User: What is the target, and where does the binder sit?

Expert: It is a phage protein from Cyanophyceae, possibly just one domain. The modeled site combines an exposed strand near the N-terminus with a helix end and the loop that follows it.

User: Here is the target: MKIQILTIEATLEKGTFKVVVLVGEKQHKFTMKVESVTVANREVQVTNGDDNFSEVFRFNQIGASDICKLVAKIYNNQVVELPADLGEFYLEKTKSALL

And here is the starting binder, a nanobody numbered sequentially along its chain: QVQLQESGGGLVQAGGSLTLSCAVSGLTFSFGIYGWFRQAPGKEREFVAAIRWSDGSTYYTDSVKGRFTISRDNAKNTVFLQMNSLKPEDTAVYYCAASGYVVPERIRRPSYYAYWGQGTQVTVSS

Computed backbone of the complex, before any changes:
């Protein structure tokens, strides 16, 4: 299945992003948020998706992780290149039957 | 293989008008934001205008407000810059730029954009 990250747009709420992904021929829109949380008395940066993101990527943890990493890069003032081919990238880096 | 190609530059008298175009190839989807930058001889590349694809929001540097209009053709993945009431100080090489991510407070920075055209010369004679 071909997956392509099309756009990531900041919103008025700090750390919140609108993300558009193409899965096959269908576009999916997500709201994703980067925030600091406390784990074992340490603050860590966590990126989470909305319910729709969780549903679409329920069985694609590598794809979900890659999208979260791109959102976090943008939050941390890094330049990213979009659109990005997740399905092609995923196929080149893993041959897992899990998907 | 994504390519941005500017066109429409040339020589024009002060007070005249030009329309610049930026065609995007190698991609079946639009970027999140498109910008126009310009660079005059001996100066740094500066922001001119940008358009956000998702909602059509436009941004302009102060010196071009009311004179320049950025617009888009959704069907052809093409962006335009209508330049009216041109002045000699508008003389520069104009560059089209694009980014898939949109952070409004950073769109005025050249380092924000990953994709650039090769530029088109605009010369305004007095």

How do they meet?

Expert: The binder's CDR3 pairs backbone to backbone with target I8 and A10 and reaches the region from I74 to E81. CDR1 lies against target L6 and P83, and CDR2 meets target E9. All structures and binding effects here are computed estimates, untested by experiment.

User: Evaluate the first candidate, Y101V+A114P, against this baseline. In CDR3, Y101 rests on target I8, I74, V79 and V80, while A114 has no steady contact.

Expert: It probably outperforms the baseline by far, and replaces it. V101 nestles against target I74, V80 and L82, P114 meets E81, and binder G100 gains a backbone hydrogen bond to target L82. A smaller hydrophobic side chain may let the loop settle closer, and proline may stiffen it, but their effects cannot be separated.

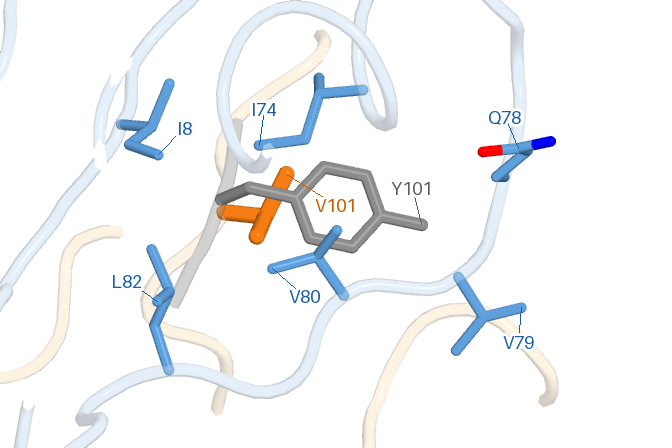
Y101V beside target I74, V80 and L82, with the old side chain gray, the new one orange and target residues blue. Dashes in these pictures mark polar contacts in a single prediction; some don't hold up in repeat predictions, and the text doesn't count them.

User: Which way does F29Y+G100N push binding? F29 in CDR1 touches target L6 and P83, and G100 makes backbone bonds to I8 and L82.

Expert: Sharply downward, by prediction. Y29 keeps those contacts. N100 bonds to the backbone of target L6 but loses the bond to L82, suggesting that a side chain here disturbs the backbone pairing.

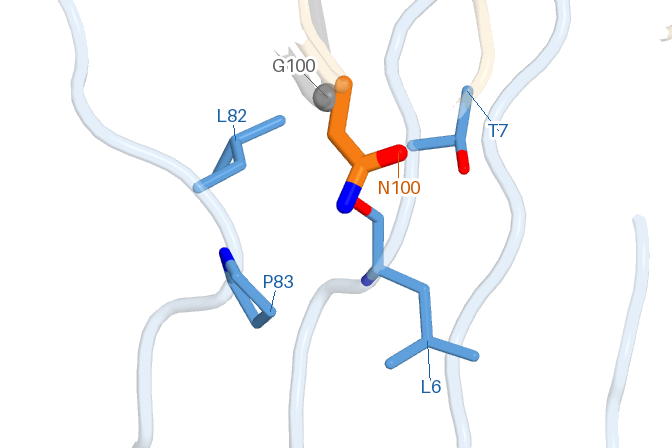
G100N near target L6, T7 and L82.

User: What does G100W alone do to affinity, replacing that same doubly bonded glycine?

Expert: It greatly reduces predicted affinity. W100 lies against target T7 and L82 and gains a hydrogen bond to T7, yet the backbone bond to L82 disappears again. The added surface apparently cannot replace glycine's close fit.

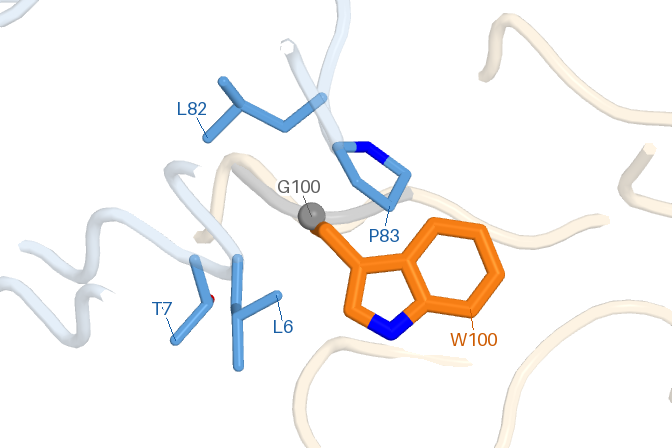
G100W near target T7 and L82.

User: Assess L27S+V101G. Binder L27 in CDR1 only grazes target P83, while V101 sits against I74, V80 and L82.

Expert: It probably falls far short of the baseline. S27 still grazes P83, G101 hardly reaches the hydrophobic patch, and G100 loses its bond to target L82. Removing valine likely leaves that patch unfilled, though L27S may contribute.

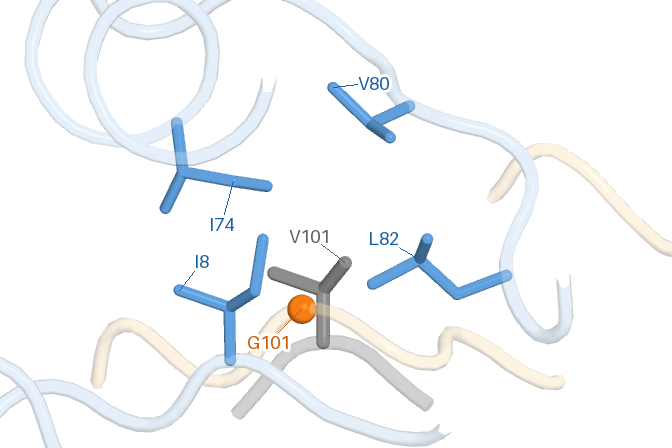
V101G beside target I74, V80 and L82.

User: In which direction does G100R+Y115L move binding? Besides G100's backbone bonds, this involves CDR3's Y115, which hydrogen bonds to target E81 and touches P83.

Expert: Steeply downward in the models. R100 spreads over target L6, T7, L82 and P83 without the backbone bond to L82, and L115 has no steady contact. Either loss could matter.

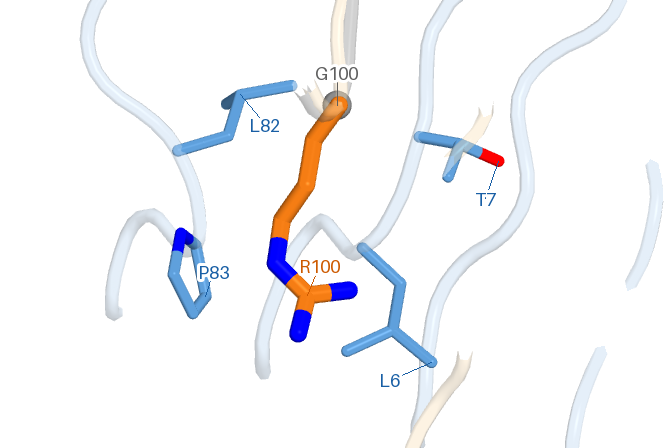
G100R among target L6, T7, L82 and P83.

User: How does V102I affect affinity? V102 in CDR3 pairs with the backbone of target I8 and A10 and leans on E9.

Expert: Predicted affinity drops heavily. I102 keeps those contacts, but binder S54 loses its hydrogen bond to target E9, and F29 leaves P83. The extra carbon may crowd E9, though the contacts hardly explain so large an effect.

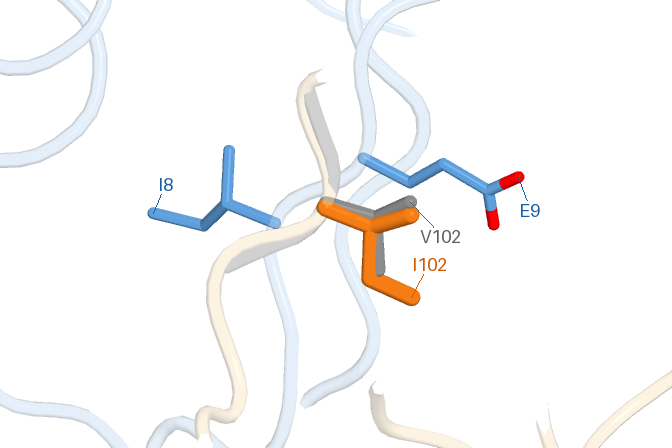
V102I beside target I8 and E9.

User: Compare F29M+V102K+R106Q with the baseline. F29 touches target L6 and P83, V102 pairs with the strand, and CDR3's R106 hydrogen bonds to target N77.

Expert: It probably does far worse. No reliable binding arrangement emerges, so there are no contacts to interpret. Lysine may be too long for position 102, but no mutation can be singled out.

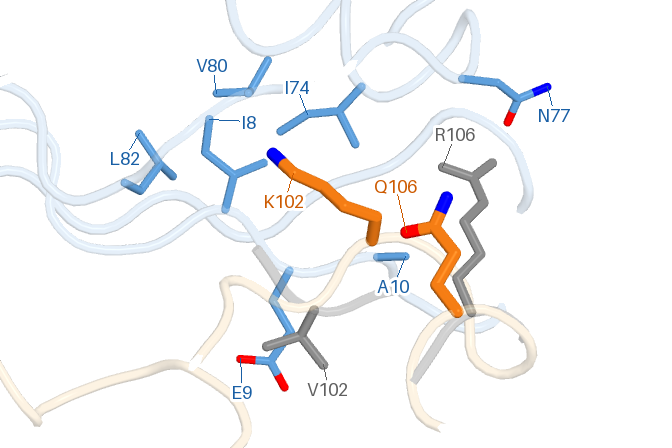
V102K and R106Q laid onto the baseline pose, near target E9, I74 and N77.

User: Where does G32R+R52L+P104F take binding? G32 in CDR1 brushes target T7, and P104 in CDR3 brushes A10. R52 in CDR2 forms a salt bridge with E9 and bonds to the A10 backbone.

Expert: Far downward, as predicted, with no dependable pose. Leucine cannot make arginine's polar contacts, and the other two mutations add bulk near the strand, so several causes are plausible.

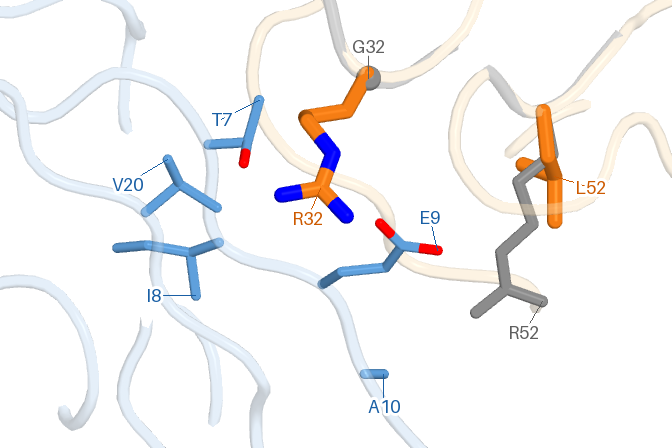
G32R and R52L laid onto the baseline pose, near target T7, E9 and A10.

User: What happens to affinity with F29R+G100R+V101L? The old residues touch target L6 and P83, bond to I8 and L82, and fill the I74 patch, respectively.

Expert: It is expected to fall greatly, and the models settle on no convincing complex. Enlarging both 100 and 101 may obstruct CDR3's approach, although F29R could also play a part.

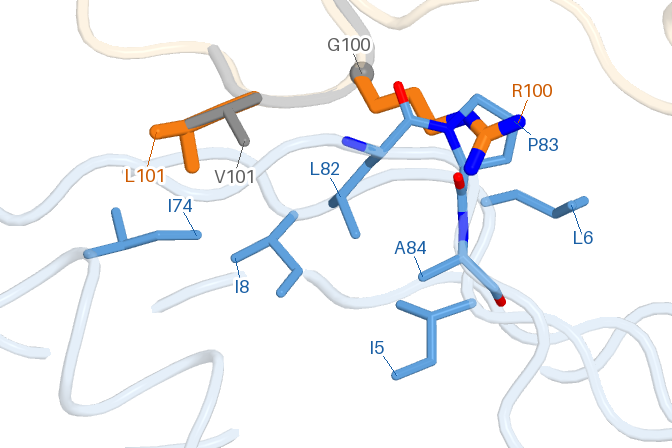
V101L and G100R laid onto the baseline pose, near target I8, I74 and L82.

User: Evaluate F29L+G100W, again changing the contact with target L6 and P83 and the backbone link to I8 and L82.

Expert: It probably trails the baseline badly. L29 keeps only target L6, while W100 again meets T7 and gives up the L82 backbone bond. G100W alone fares similarly, so it may suffice to explain this.

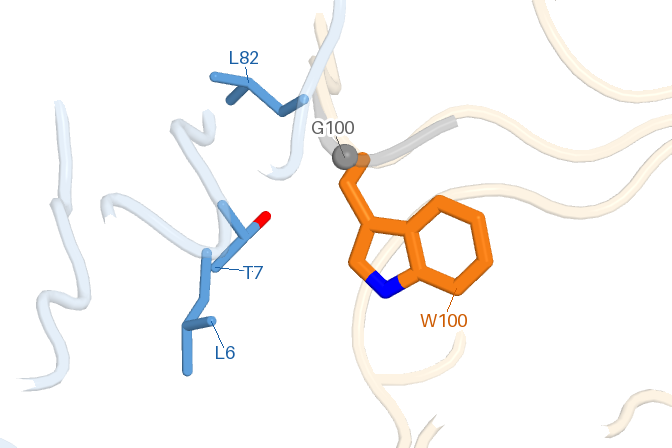
G100W, from F29L+G100W, near target L6, T7 and L82.

User: Which way does T28I+S30G+F31R shift binding? In CDR1, T28 has no steady contact, S30 skims target T7, and F31 rests on P83.

Expert: Upward in the predictions, so this becomes the baseline. I28 now covers target P83, G30 has no steady contact, and R31 lies along L6 and T7 while hydrogen bonding to target Q27. Binder L27 gains target Q4 and L6, binder V2 reaches P83, and F29 lets go. The gain may come from this rearrangement as a whole.

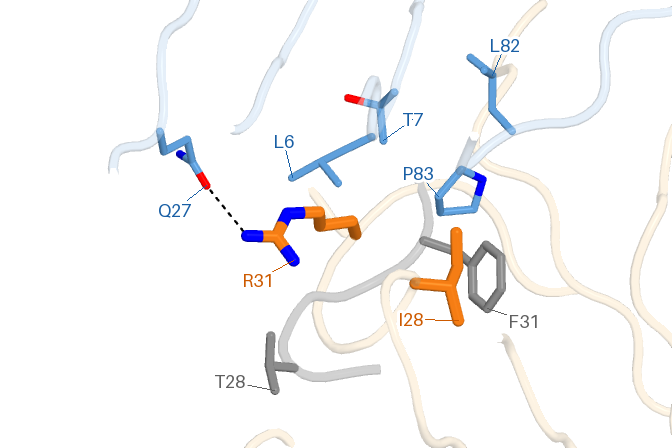
F31R and T28I near target L6, T7, Q27 and P83.

User: What does R106Q do to affinity by itself? R106 hydrogen bonds to target N77 and the backbone of I74.

Expert: It raises predicted affinity and is carried into the baseline. Q106 only brushes target I74, N77 and Q78, so the contacts do not explain the gain. Perhaps holding a long, charged side chain there costs more than its bonds return.

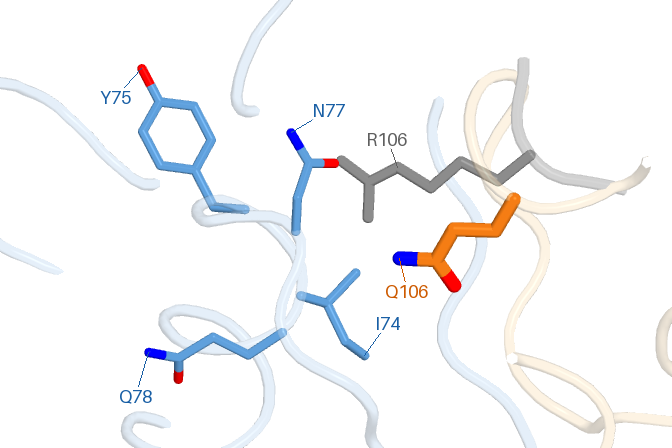
R106Q near target I74, N77 and Q78.

User: How does V102M measure up? V102 still pairs with target I8 and A10 and leans on E9.

Expert: It probably underperforms the baseline severely, with no trustworthy pose. Together with the isoleucine result, this suggests little room beyond valine's size.

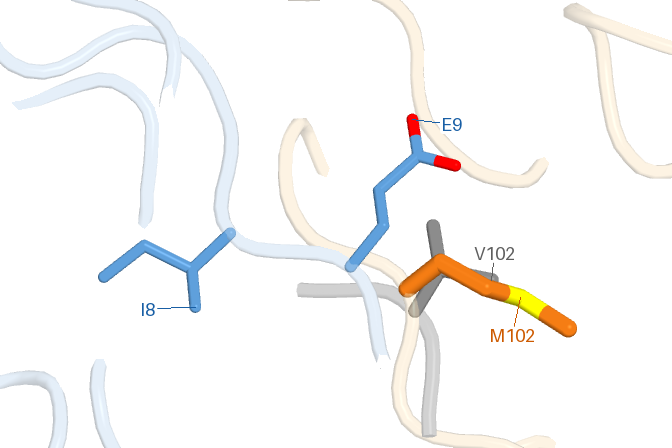
V102M laid onto the baseline pose, beside target I8 and E9.

User: In which direction does I28T+G100N+P104Y push binding? I28 covers target P83, G100 bonds to I8 and L82, and P104 grazes A10.

Expert: Strongly downward, as modeled. Neither T28 nor Y104 holds a steady contact, N100 again trades the L82 backbone bond for one to L6, and binder R31 slips off target L6 and T7. Both CDR1 and CDR3 seem to lose their fit.

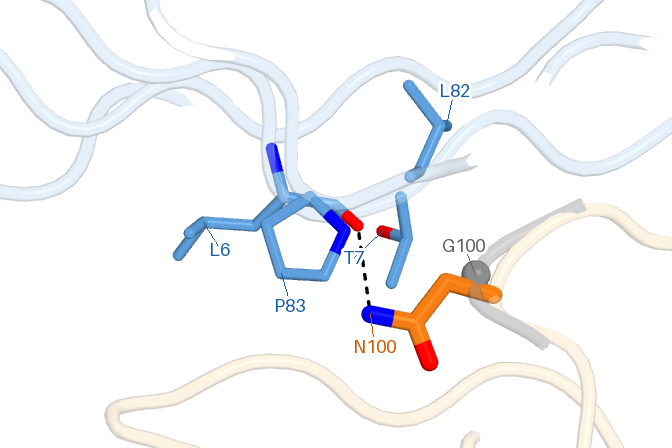
G100N, from I28T+G100N+P104Y, near target L6, T7 and L82.

User: What is the effect of S54Y+S111T on affinity? S54 in CDR2 hydrogen bonds to target E9, and S111 in CDR3 barely reaches V79.

Expert: A large predicted reduction, with no credible docking. Tyrosine may be too bulky to keep serine's bond to E9, but S111T is not ruled out.

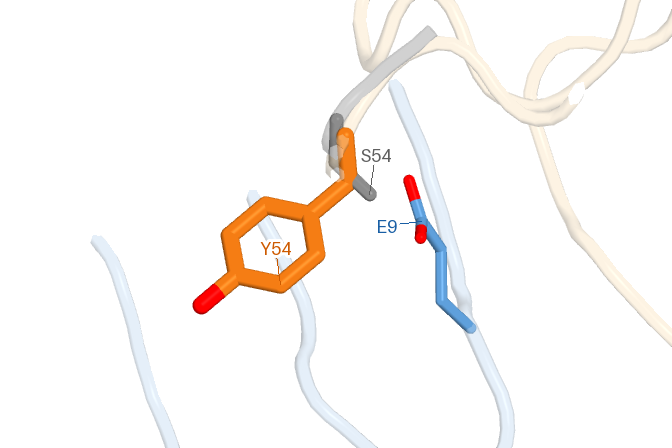
S54Y laid onto the baseline pose, beside target E9.

User: Assess L27V+G32Y+Y115E. Binder L27 touches target Q4, L6 and P83, G32 skims T7 and E9, and Y115 rests on P83 and bonds to its backbone.

Expert: It probably does far worse than the baseline, and its placement is uncertain. Valine shortens a hydrophobic contact, tyrosine may crowd the strand, and glutamate could be repelled by target E81. Any of these might contribute.

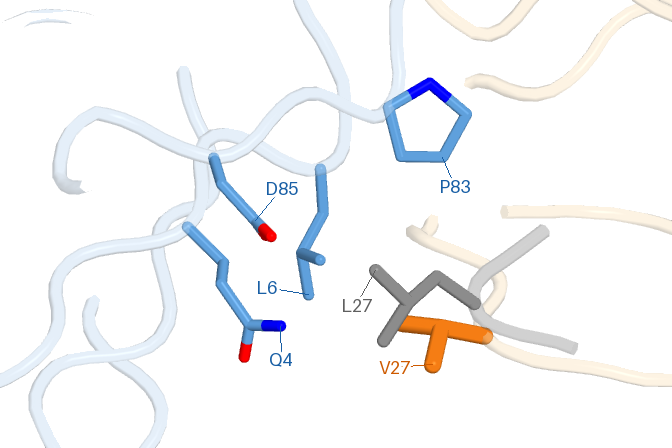
L27V laid onto the baseline pose, near target Q4, L6 and P83.

User: Which design is best overall?

Expert: The one carrying T28I+S30G+F31R+Y101V+R106Q+A114P, which has a confidently modeled interface and is predicted to bind far better than the start: QVQLQESGGGLVQAGGSLTLSCAVSGLIFGRGIYGWFRQAPGKEREFVAAIRWSDGSTYYTDSVKGRFTISRDNAKNTVFLQMNSLKPEDTAVYYCAASGVVVPEQIRRPSYYPYWGQGTQVTVSS

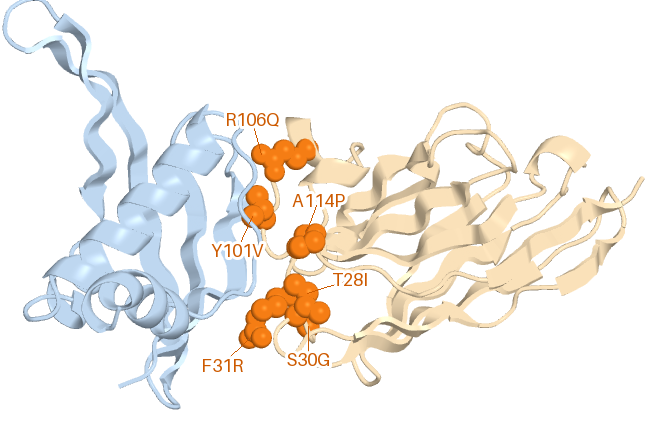
The final complex, with the target pale blue, the binder pale orange and side chains that differ from the start as orange spheres.

User: So what does this target want from a binder?

Expert: The predictions favor a close-fitting CDR3. Glycine at 100 bonds to the backbone of target I8 and L82, valine at 101 fills the patch of I74, V80 and L82, and valine at 102 pairs with I8 and A10. Binder R52 and S54 supply polar partners for target E9.

Around that core, the favored design covers target P83 with binder L27, I28 and Y115, reaches target Q27 with R31, and sets P114 against E81, though none of these is tested alone. Glutamine is preferred to arginine at 106.

The models argue against adding a side chain at 100 or enlarging 102 and, less directly, against emptying 101 or removing the partners of E9. Extra contacts do not appear to compensate for disturbed backbone pairing.